Fitting a nanobody to a helical face of AP endonuclease

How can a binder cover a patch of oily side chains while also accommodating the charges beside it? That is the problem posed by this helical site on AP endonuclease, where leucine, isoleucine, valine and methionine lie next to aspartate and glutamate. All structures and binding changes here come from computation, and none has been checked by experiment.

Target sequence: MKINGVELEDLDIYDLEVAERYEKALENLTGIEEKVANKKNSESIRIMCNAVFNIFNTMFGEGTDKKVFGKKVNLLTCMSAIDELVEKTNEKKKEINKFTSKYSPNRAQKRVQKHTK

Starting nanobody (VHH) sequence: QVQLVESGGGVVQPGRSLRLSCAASGFIPFIRSMGWYRQAPGKQRELVASISIFGGTTNYADSVKGRFTISRDNSKNTMYLQMNSLKPEDTAVYYCATTKIVWPERKTYWGQGTQVTVSS

Modelled complex:
């Protein structure tokens, strides 16, 4: 997959090792809203970008943050990169969901069309 | 917790203007986009206008193009919808929405809504 113009390996989101890296990577977002509360703008940028750097290094291996971001600590670049990662992962899920929904018994649950949640 | 508070709704005559505001209760880490939706009685909620944080790209429903303008004040954590040349068909509850990156997904948060009524 390409993230911020950098080619990275594709992730098999149904592979056990990838799922374990994913769960570990989620810890970098734990309590981030509280961590940045009442912080100066520069410190908020540092905290959020470091969380993104750690997510990429956990998912793709140590040093990936330097491949993708270089030495630059830029909030919009980090947010754009993590948004691209979400998009590429969701594209894979949509392809698999199309296959499974063709054979899935979950069609009965489609009748619950509440827009809350 | 993301809380969104809309204001600026009201009752106006056709052809007049209103400016809606949406204030977030605090800093929103990893915000992706903000937008305005509306719901008239008996109709589905529809997108009116949106703005992407990445590059500031705007999108408008065809029914409001050229009349409505979305804008954002980053310093005040506030989004606006300038509504010009209002028509009776613009009557609806207007909702502010924000979409965050909640890796590995995206999540949308909604305000409570503000009533806009355009009538003679």

Residues are numbered sequentially along each chain, without an antibody numbering scheme. The binder meets the target through its loops CDR1, CDR2 and CDR3. Each mutant is made from and compared with the template, meaning the best design so far, which at first is the starting nanobody.

Is the F30->W mutant worth synthesizing if the goal is tighter binding?

Result: No, it is predicted to bind worse. In CDR1, F30 lies against target L29, I32, M48, V52 and M79. With tryptophan, the binder cannot be placed reliably on the target. The larger ring system may not fit among these nonpolar side chains.

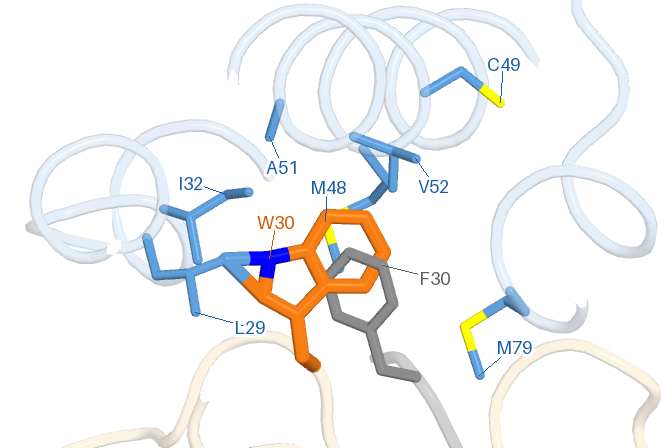
F30->W near target L29, I32, M48, V52 and M79, with the old side chain gray, the new one orange and target residues blue. The close-ups each come from a single predicted structure, whose polar contacts are dashed; the text counts only contacts that most of the models share.

Would I101->Y help or hurt the interaction with the target?

Result: It is expected to hurt. I101 in CDR3 touches target I82 and D83, whereas the mutant has no dependable binding geometry. A long aromatic side chain is plausibly too bulky for the space that isoleucine fills.

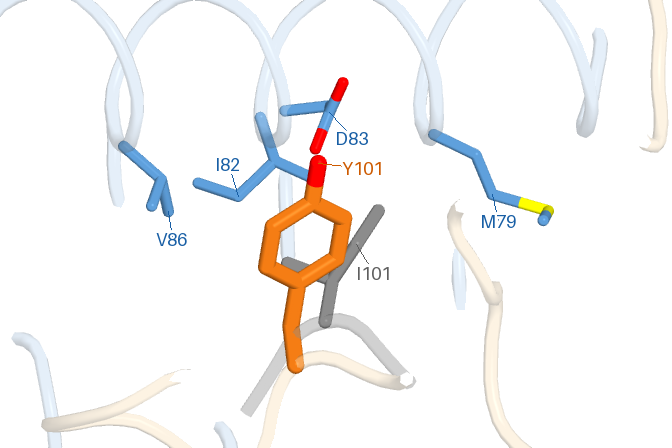
I101->Y laid onto the template's pose, beside target M79, I82, D83 and V86.

With F54->Q, would the binder hold the target more firmly?

Result: No, less firmly, according to the prediction. The F54 ring in CDR2 rests on target M79, S80 and D83, and with glutamine the arrangement of the complex becomes uncertain. A flexible, polar amide is probably a poor cover for the target's methionine.

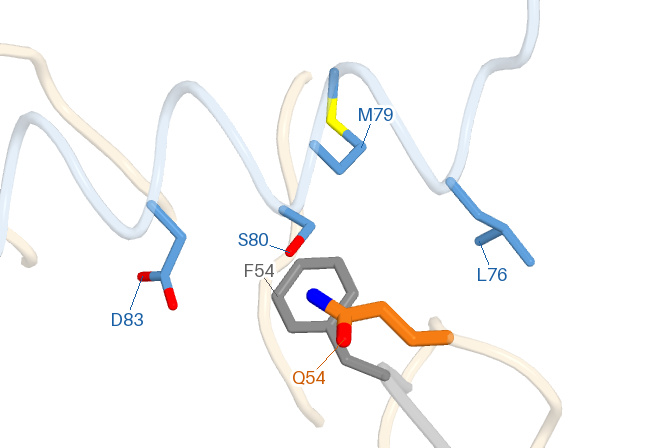
F54->Q with target L76, M79, S80 and D83.

What happens to binding with I31->W?

Result: Predicted binding gets weaker. I31 in CDR1 only grazes target M79, yet the mutant yields no trustworthy complex. So marginal a contact does not explain the loss, although tryptophan might crowd the binder's own loops.

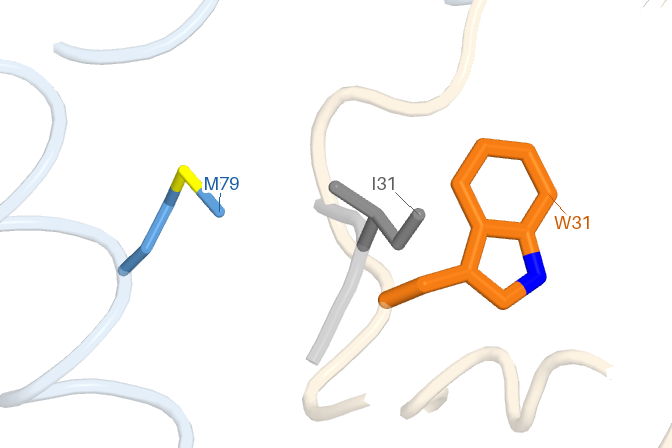
I31->W overlaid on the template's pose, next to target M79.

How does P29->L rate as a modification to the binder?

Result: Harmful, by prediction. P29 in CDR1 sits against target E33 and M48, while the leucine mutant finds no well-defined placement. Proline restrains the backbone, and leucine may give up that restraint without adding enough in return.

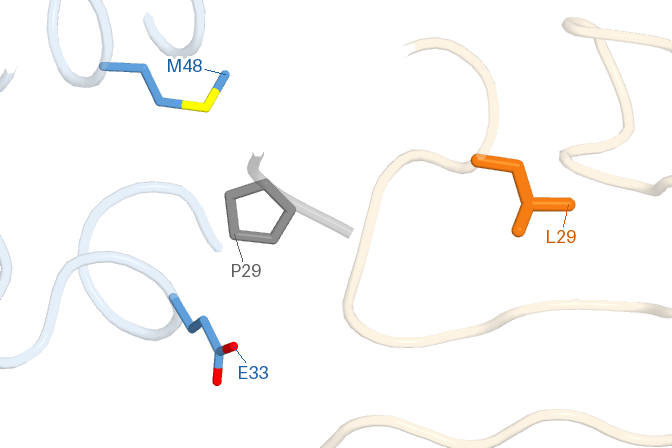
P29->L laid onto the template's pose, with target E33 and M48.

Is binding lower or higher after P104->F?

Result: Lower, as computed. P104 in CDR3 leans on target Y22, and with phenylalanine the binder's position is unresolved. Proline rings often sit well against aromatic faces, and this one may also shape the loop around its binder neighbor W103.

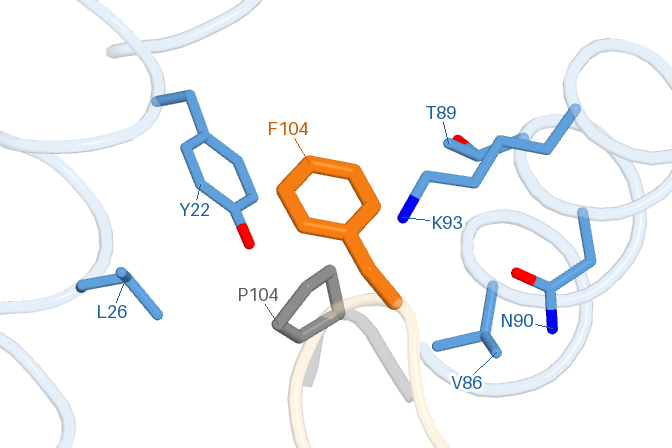
P104->F overlaid on the template's pose, among target Y22, L26, V86, T89, N90 and K93.

Would W103->T be worth making for a tighter complex?

Result: No, it is expected to bind worse. W103 in CDR3 nestles among target Y22, A25, L26, L29, I55, M59, I82, L85 and V86. No convincing complex emerges with threonine, which is small and partly polar and would presumably leave most of this hydrophobic pocket empty.

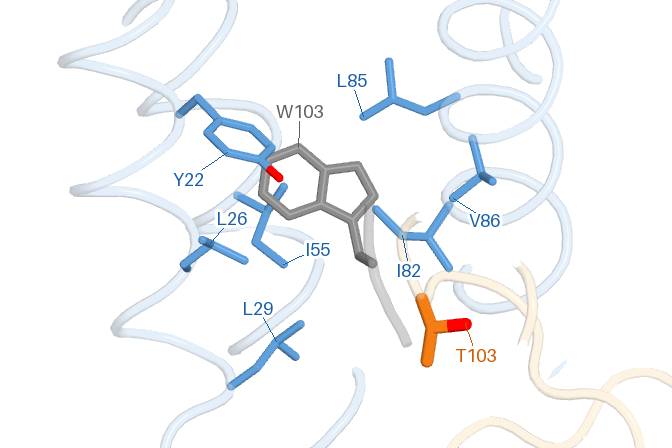
W103->T laid onto the template's pose, with target Y22, L26, L29, I55, I82, L85 and V86.

Does F30->A help or hurt the interaction?

Result: It hurts in the model. Alanine removes the ring that meets target L29, I32, M48, V52 and M79, and the binding geometry becomes uncertain. Since tryptophan also loses, the position seems to need a side chain of about phenylalanine's size. The starting nanobody is still the template.

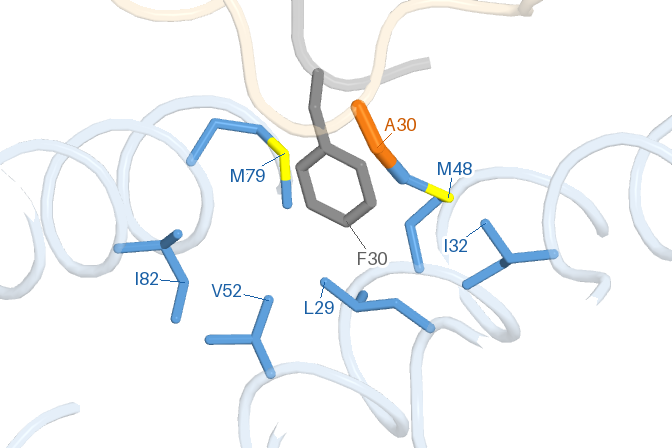
F30->A among target L29, I32, M48, V52, M79 and I82.

If the binder carried P29->Y, would it grip the target more firmly?

Result: Yes, a firmer grip is predicted. Where proline touches target E33 and M48, tyrosine reaches V36, M48 and L75 and forms a hydrogen bond to S44. Binder F27 also gains contact with target I32 and E33, although binder F30 loses target I32 and binder K100 loses its salt bridge to target E33. A long aromatic side chain with a polar tip apparently repays the loss of proline in a way that leucine does not. This mutant becomes the template.

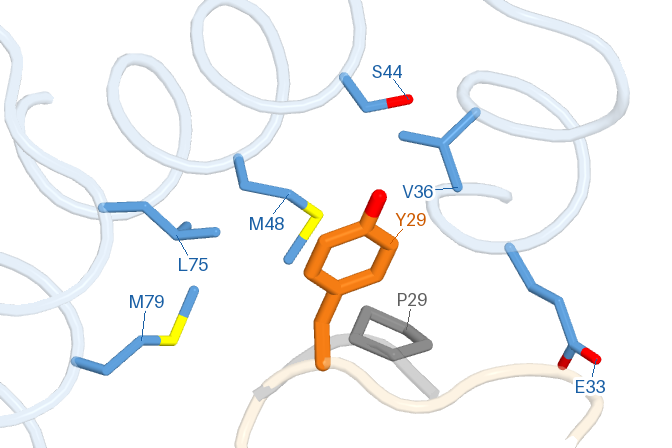
P29->Y with target E33, V36, S44, M48, L75 and M79.

What does F54->D do to binding?

Result: Binding is predicted to weaken. In this template, F54 covers target L76, M79, S80 and D83, whereas aspartate keeps no consistent contact with the target. Lost nonpolar contact is a likely cause, as with glutamine, and the negative charge may also be repelled by target D83.

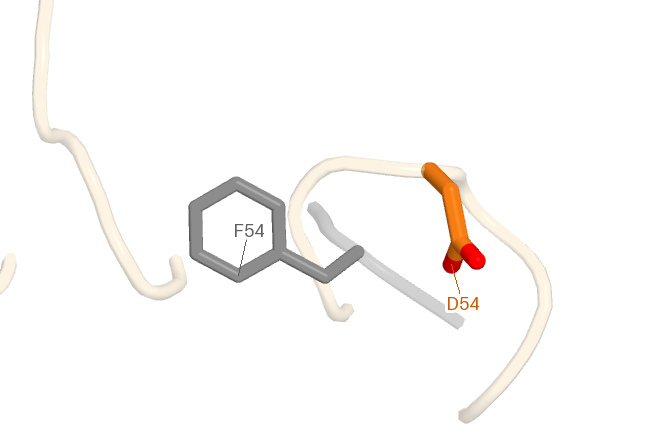
F54->D with the template laid onto the mutant's pose and no target residue near enough to be drawn.

How should F54->I be rated as a change to the binder?

Result: Beneficial, according to the model. Isoleucine keeps the contacts with target M79 and S80 but gives up L76 and D83. Elsewhere, binder Y29 settles against target S44, binder I101 gains target M79, and binder F30 trades target L29 for L75. Unlike glutamine and aspartate, isoleucine keeps the position hydrophobic, and its smaller size may let the neighboring loops seat better. The template now carries P29->Y + F54->I.

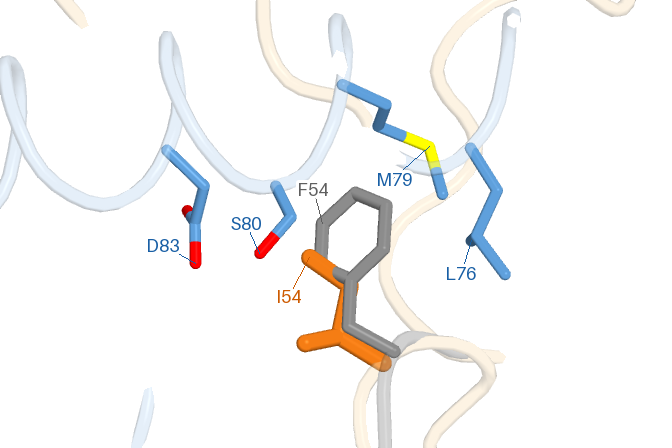
F54->I beside target L76, M79, S80 and D83.

Is affinity for the target lower or higher after R106->Y?

Result: Predicted affinity is higher. R106 in CDR3 forms salt bridges with target D83 and E87, hydrogen bonds to the D83 backbone, and touches V86 and E87. Tyrosine gives up the salt bridges but keeps the rest, adding hydrogen bonds to the D83 side chain and E87 backbone and contact with N90.

Meanwhile, binder R32 gains a salt bridge to target E87, and binder W103 gains a hydrogen bond to the backbone of target Y22. Binder F30 regains target L29 while losing V52 and L75, and binder Y29 no longer rests against target S44. Tyrosine probably suits this polar stretch of helix by offering both a broad face and a hydroxyl, while R32 pairs with the acids. R106->Y joins the template.

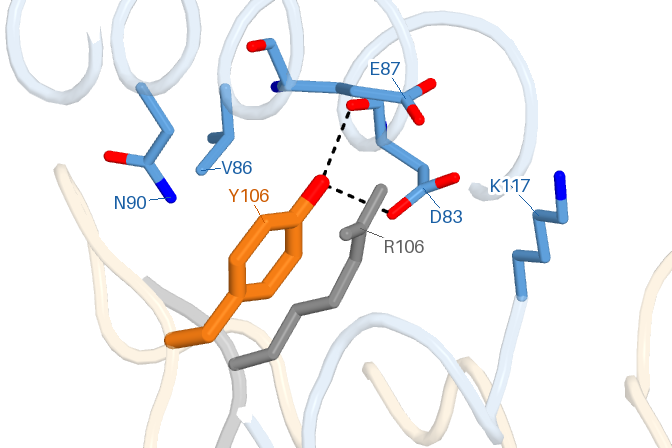
R106->Y with target D83, V86, E87, N90 and K117.

Is E105->D worth synthesizing for tighter binding?

Result: Probably not, since computed binding looks unchanged. E105 in CDR3 forms a salt bridge with target K93, and the shorter aspartate makes a hydrogen bond to target N90 instead. One polar contact seems to substitute for the other. The template keeps E105.

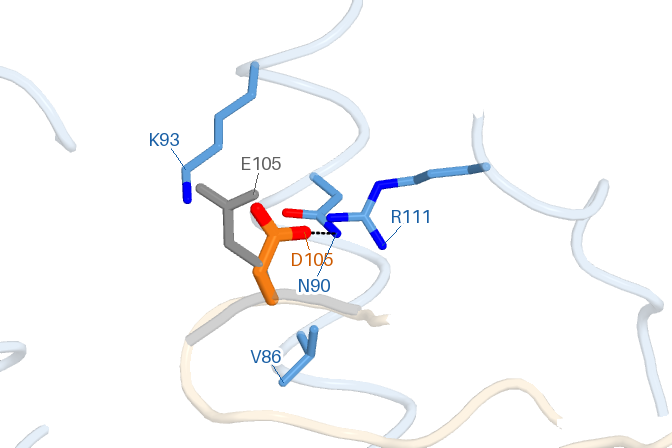
E105->D near target V86, N90, K93 and R111.

Would Y29->G help or hurt the binder's hold?

Result: It is predicted to hurt badly. Y29 lies across target V36, M48 and L75, while glycine merely brushes M48. Binder F30 also exchanges target I82 for I32. Removing the side chain probably uncovers this hydrophobic patch and may loosen CDR1 as well.

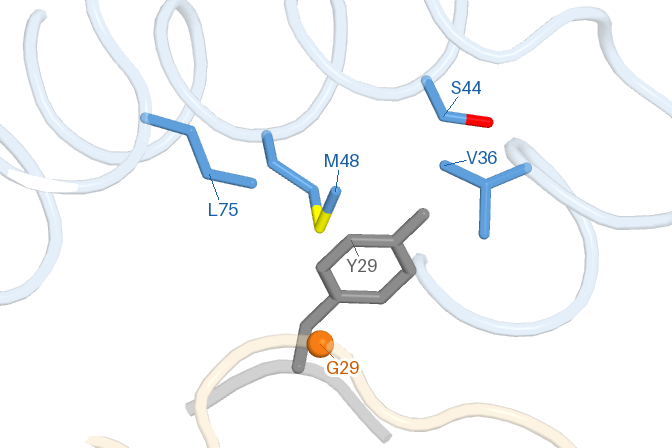
Y29->G with target V36, S44, M48 and L75.

Given Y29->F, would the binder hold on more firmly?

Result: No, far less firmly in the model. Phenylalanine retains the ring that meets target V36, M48 and L75, yet the mutant cannot be positioned with any certainty. The missing hydroxyl is the only chemical difference. However, the hydrogen bond to target S44 seen when tyrosine first enters is not evident in the current template, so the contacts do not explain a loss this large.

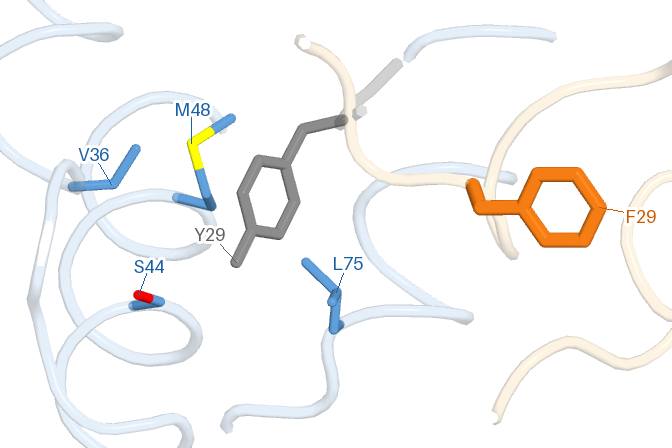
Y29->F laid onto the template's pose, beside target V36, S44, M48 and L75.

What happens to the interaction with F27->T?

Result: It is expected to become much weaker. F27 in CDR1 spans target I32, E33, V36 and M48, and threonine keeps only E33. Binder F30 picks up target V52, but this does not make up the difference. Threonine appears too short to reach the nonpolar residues that the ring covers.

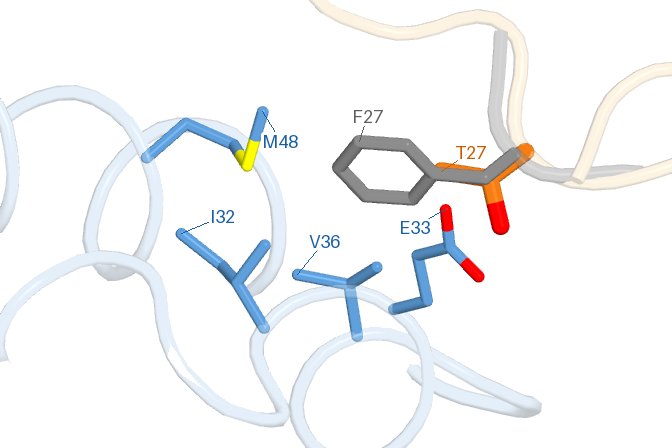
F27->T with target I32, E33, V36 and M48.

How does F30->L rate for its effect on binding?

Result: Very harmful, by prediction. F30 in this template contacts target L29, M48, M79 and I82, while leucine reaches only the methionines. Together with the tryptophan and alanine mutants, this suggests that hydrophobicity alone is insufficient and that the site favors the size and flat shape of a phenyl ring. The template keeps F30.

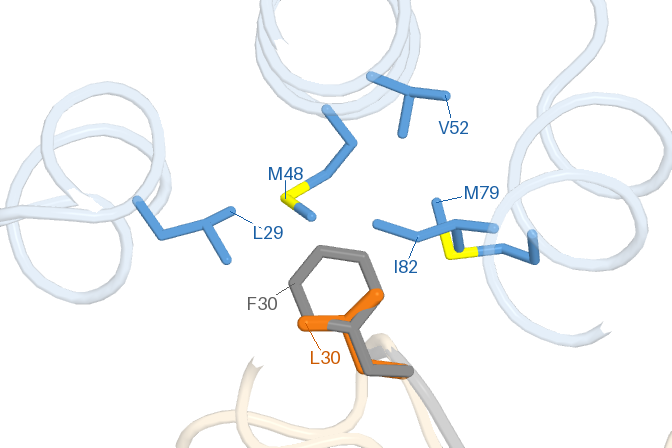
F30->L among target L29, M48, V52, M79 and I82.

The best design of the series carries P29->Y + F54->I + R106->Y. It is predicted to bind far better than the starting nanobody, with moderate confidence in the modelled interface.

Final sequence: QVQLVESGGGVVQPGRSLRLSCAASGFIYFIRSMGWYRQAPGKQRELVASISIIGGTTNYADSVKGRFTISRDNSKNTMYLQMNSLKPEDTAVYYCATTKIVWPEYKTYWGQGTQVTVSS

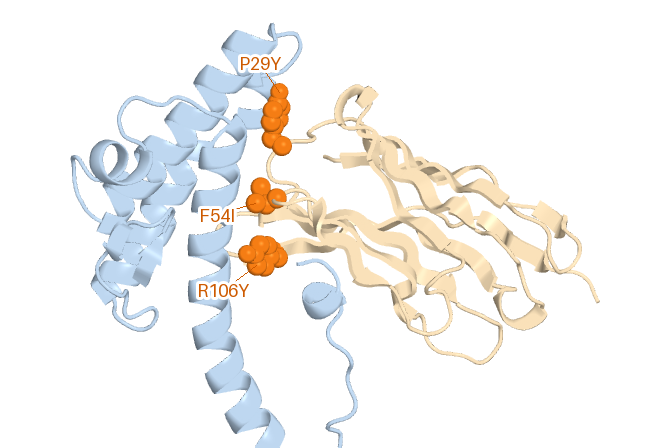
The whole final complex, with the target pale blue, the binder pale orange and the side chains that differ from the start shown as orange spheres.

The predictions favor a binder that covers this target's hydrophobic surface with well-fitted aromatic side chains. Binder W103 fills the pocket lined by target Y22, L26, I55, L85 and their neighbors, while binder F27, Y29 and F30 surround target M48. Among the residues tried, the preference is for phenylalanine at 27 and 30 and specifically tyrosine at 29. Compact nonpolar residues are favored around these anchors, namely binder I31, I54, I101 and P104.

Along the polar edge, the predictions favor binder Y106 against target D83, V86, E87 and N90, in a model where binder R32 supplies the positive charge. Binder position 105 accepts either glutamate or aspartate. The changes they advise against are shrinking the aromatic anchors, removing the Y29 hydroxyl, introducing bulkier rings at 30, 31, 101 or 104, and placing a polar or acidic side chain at 54.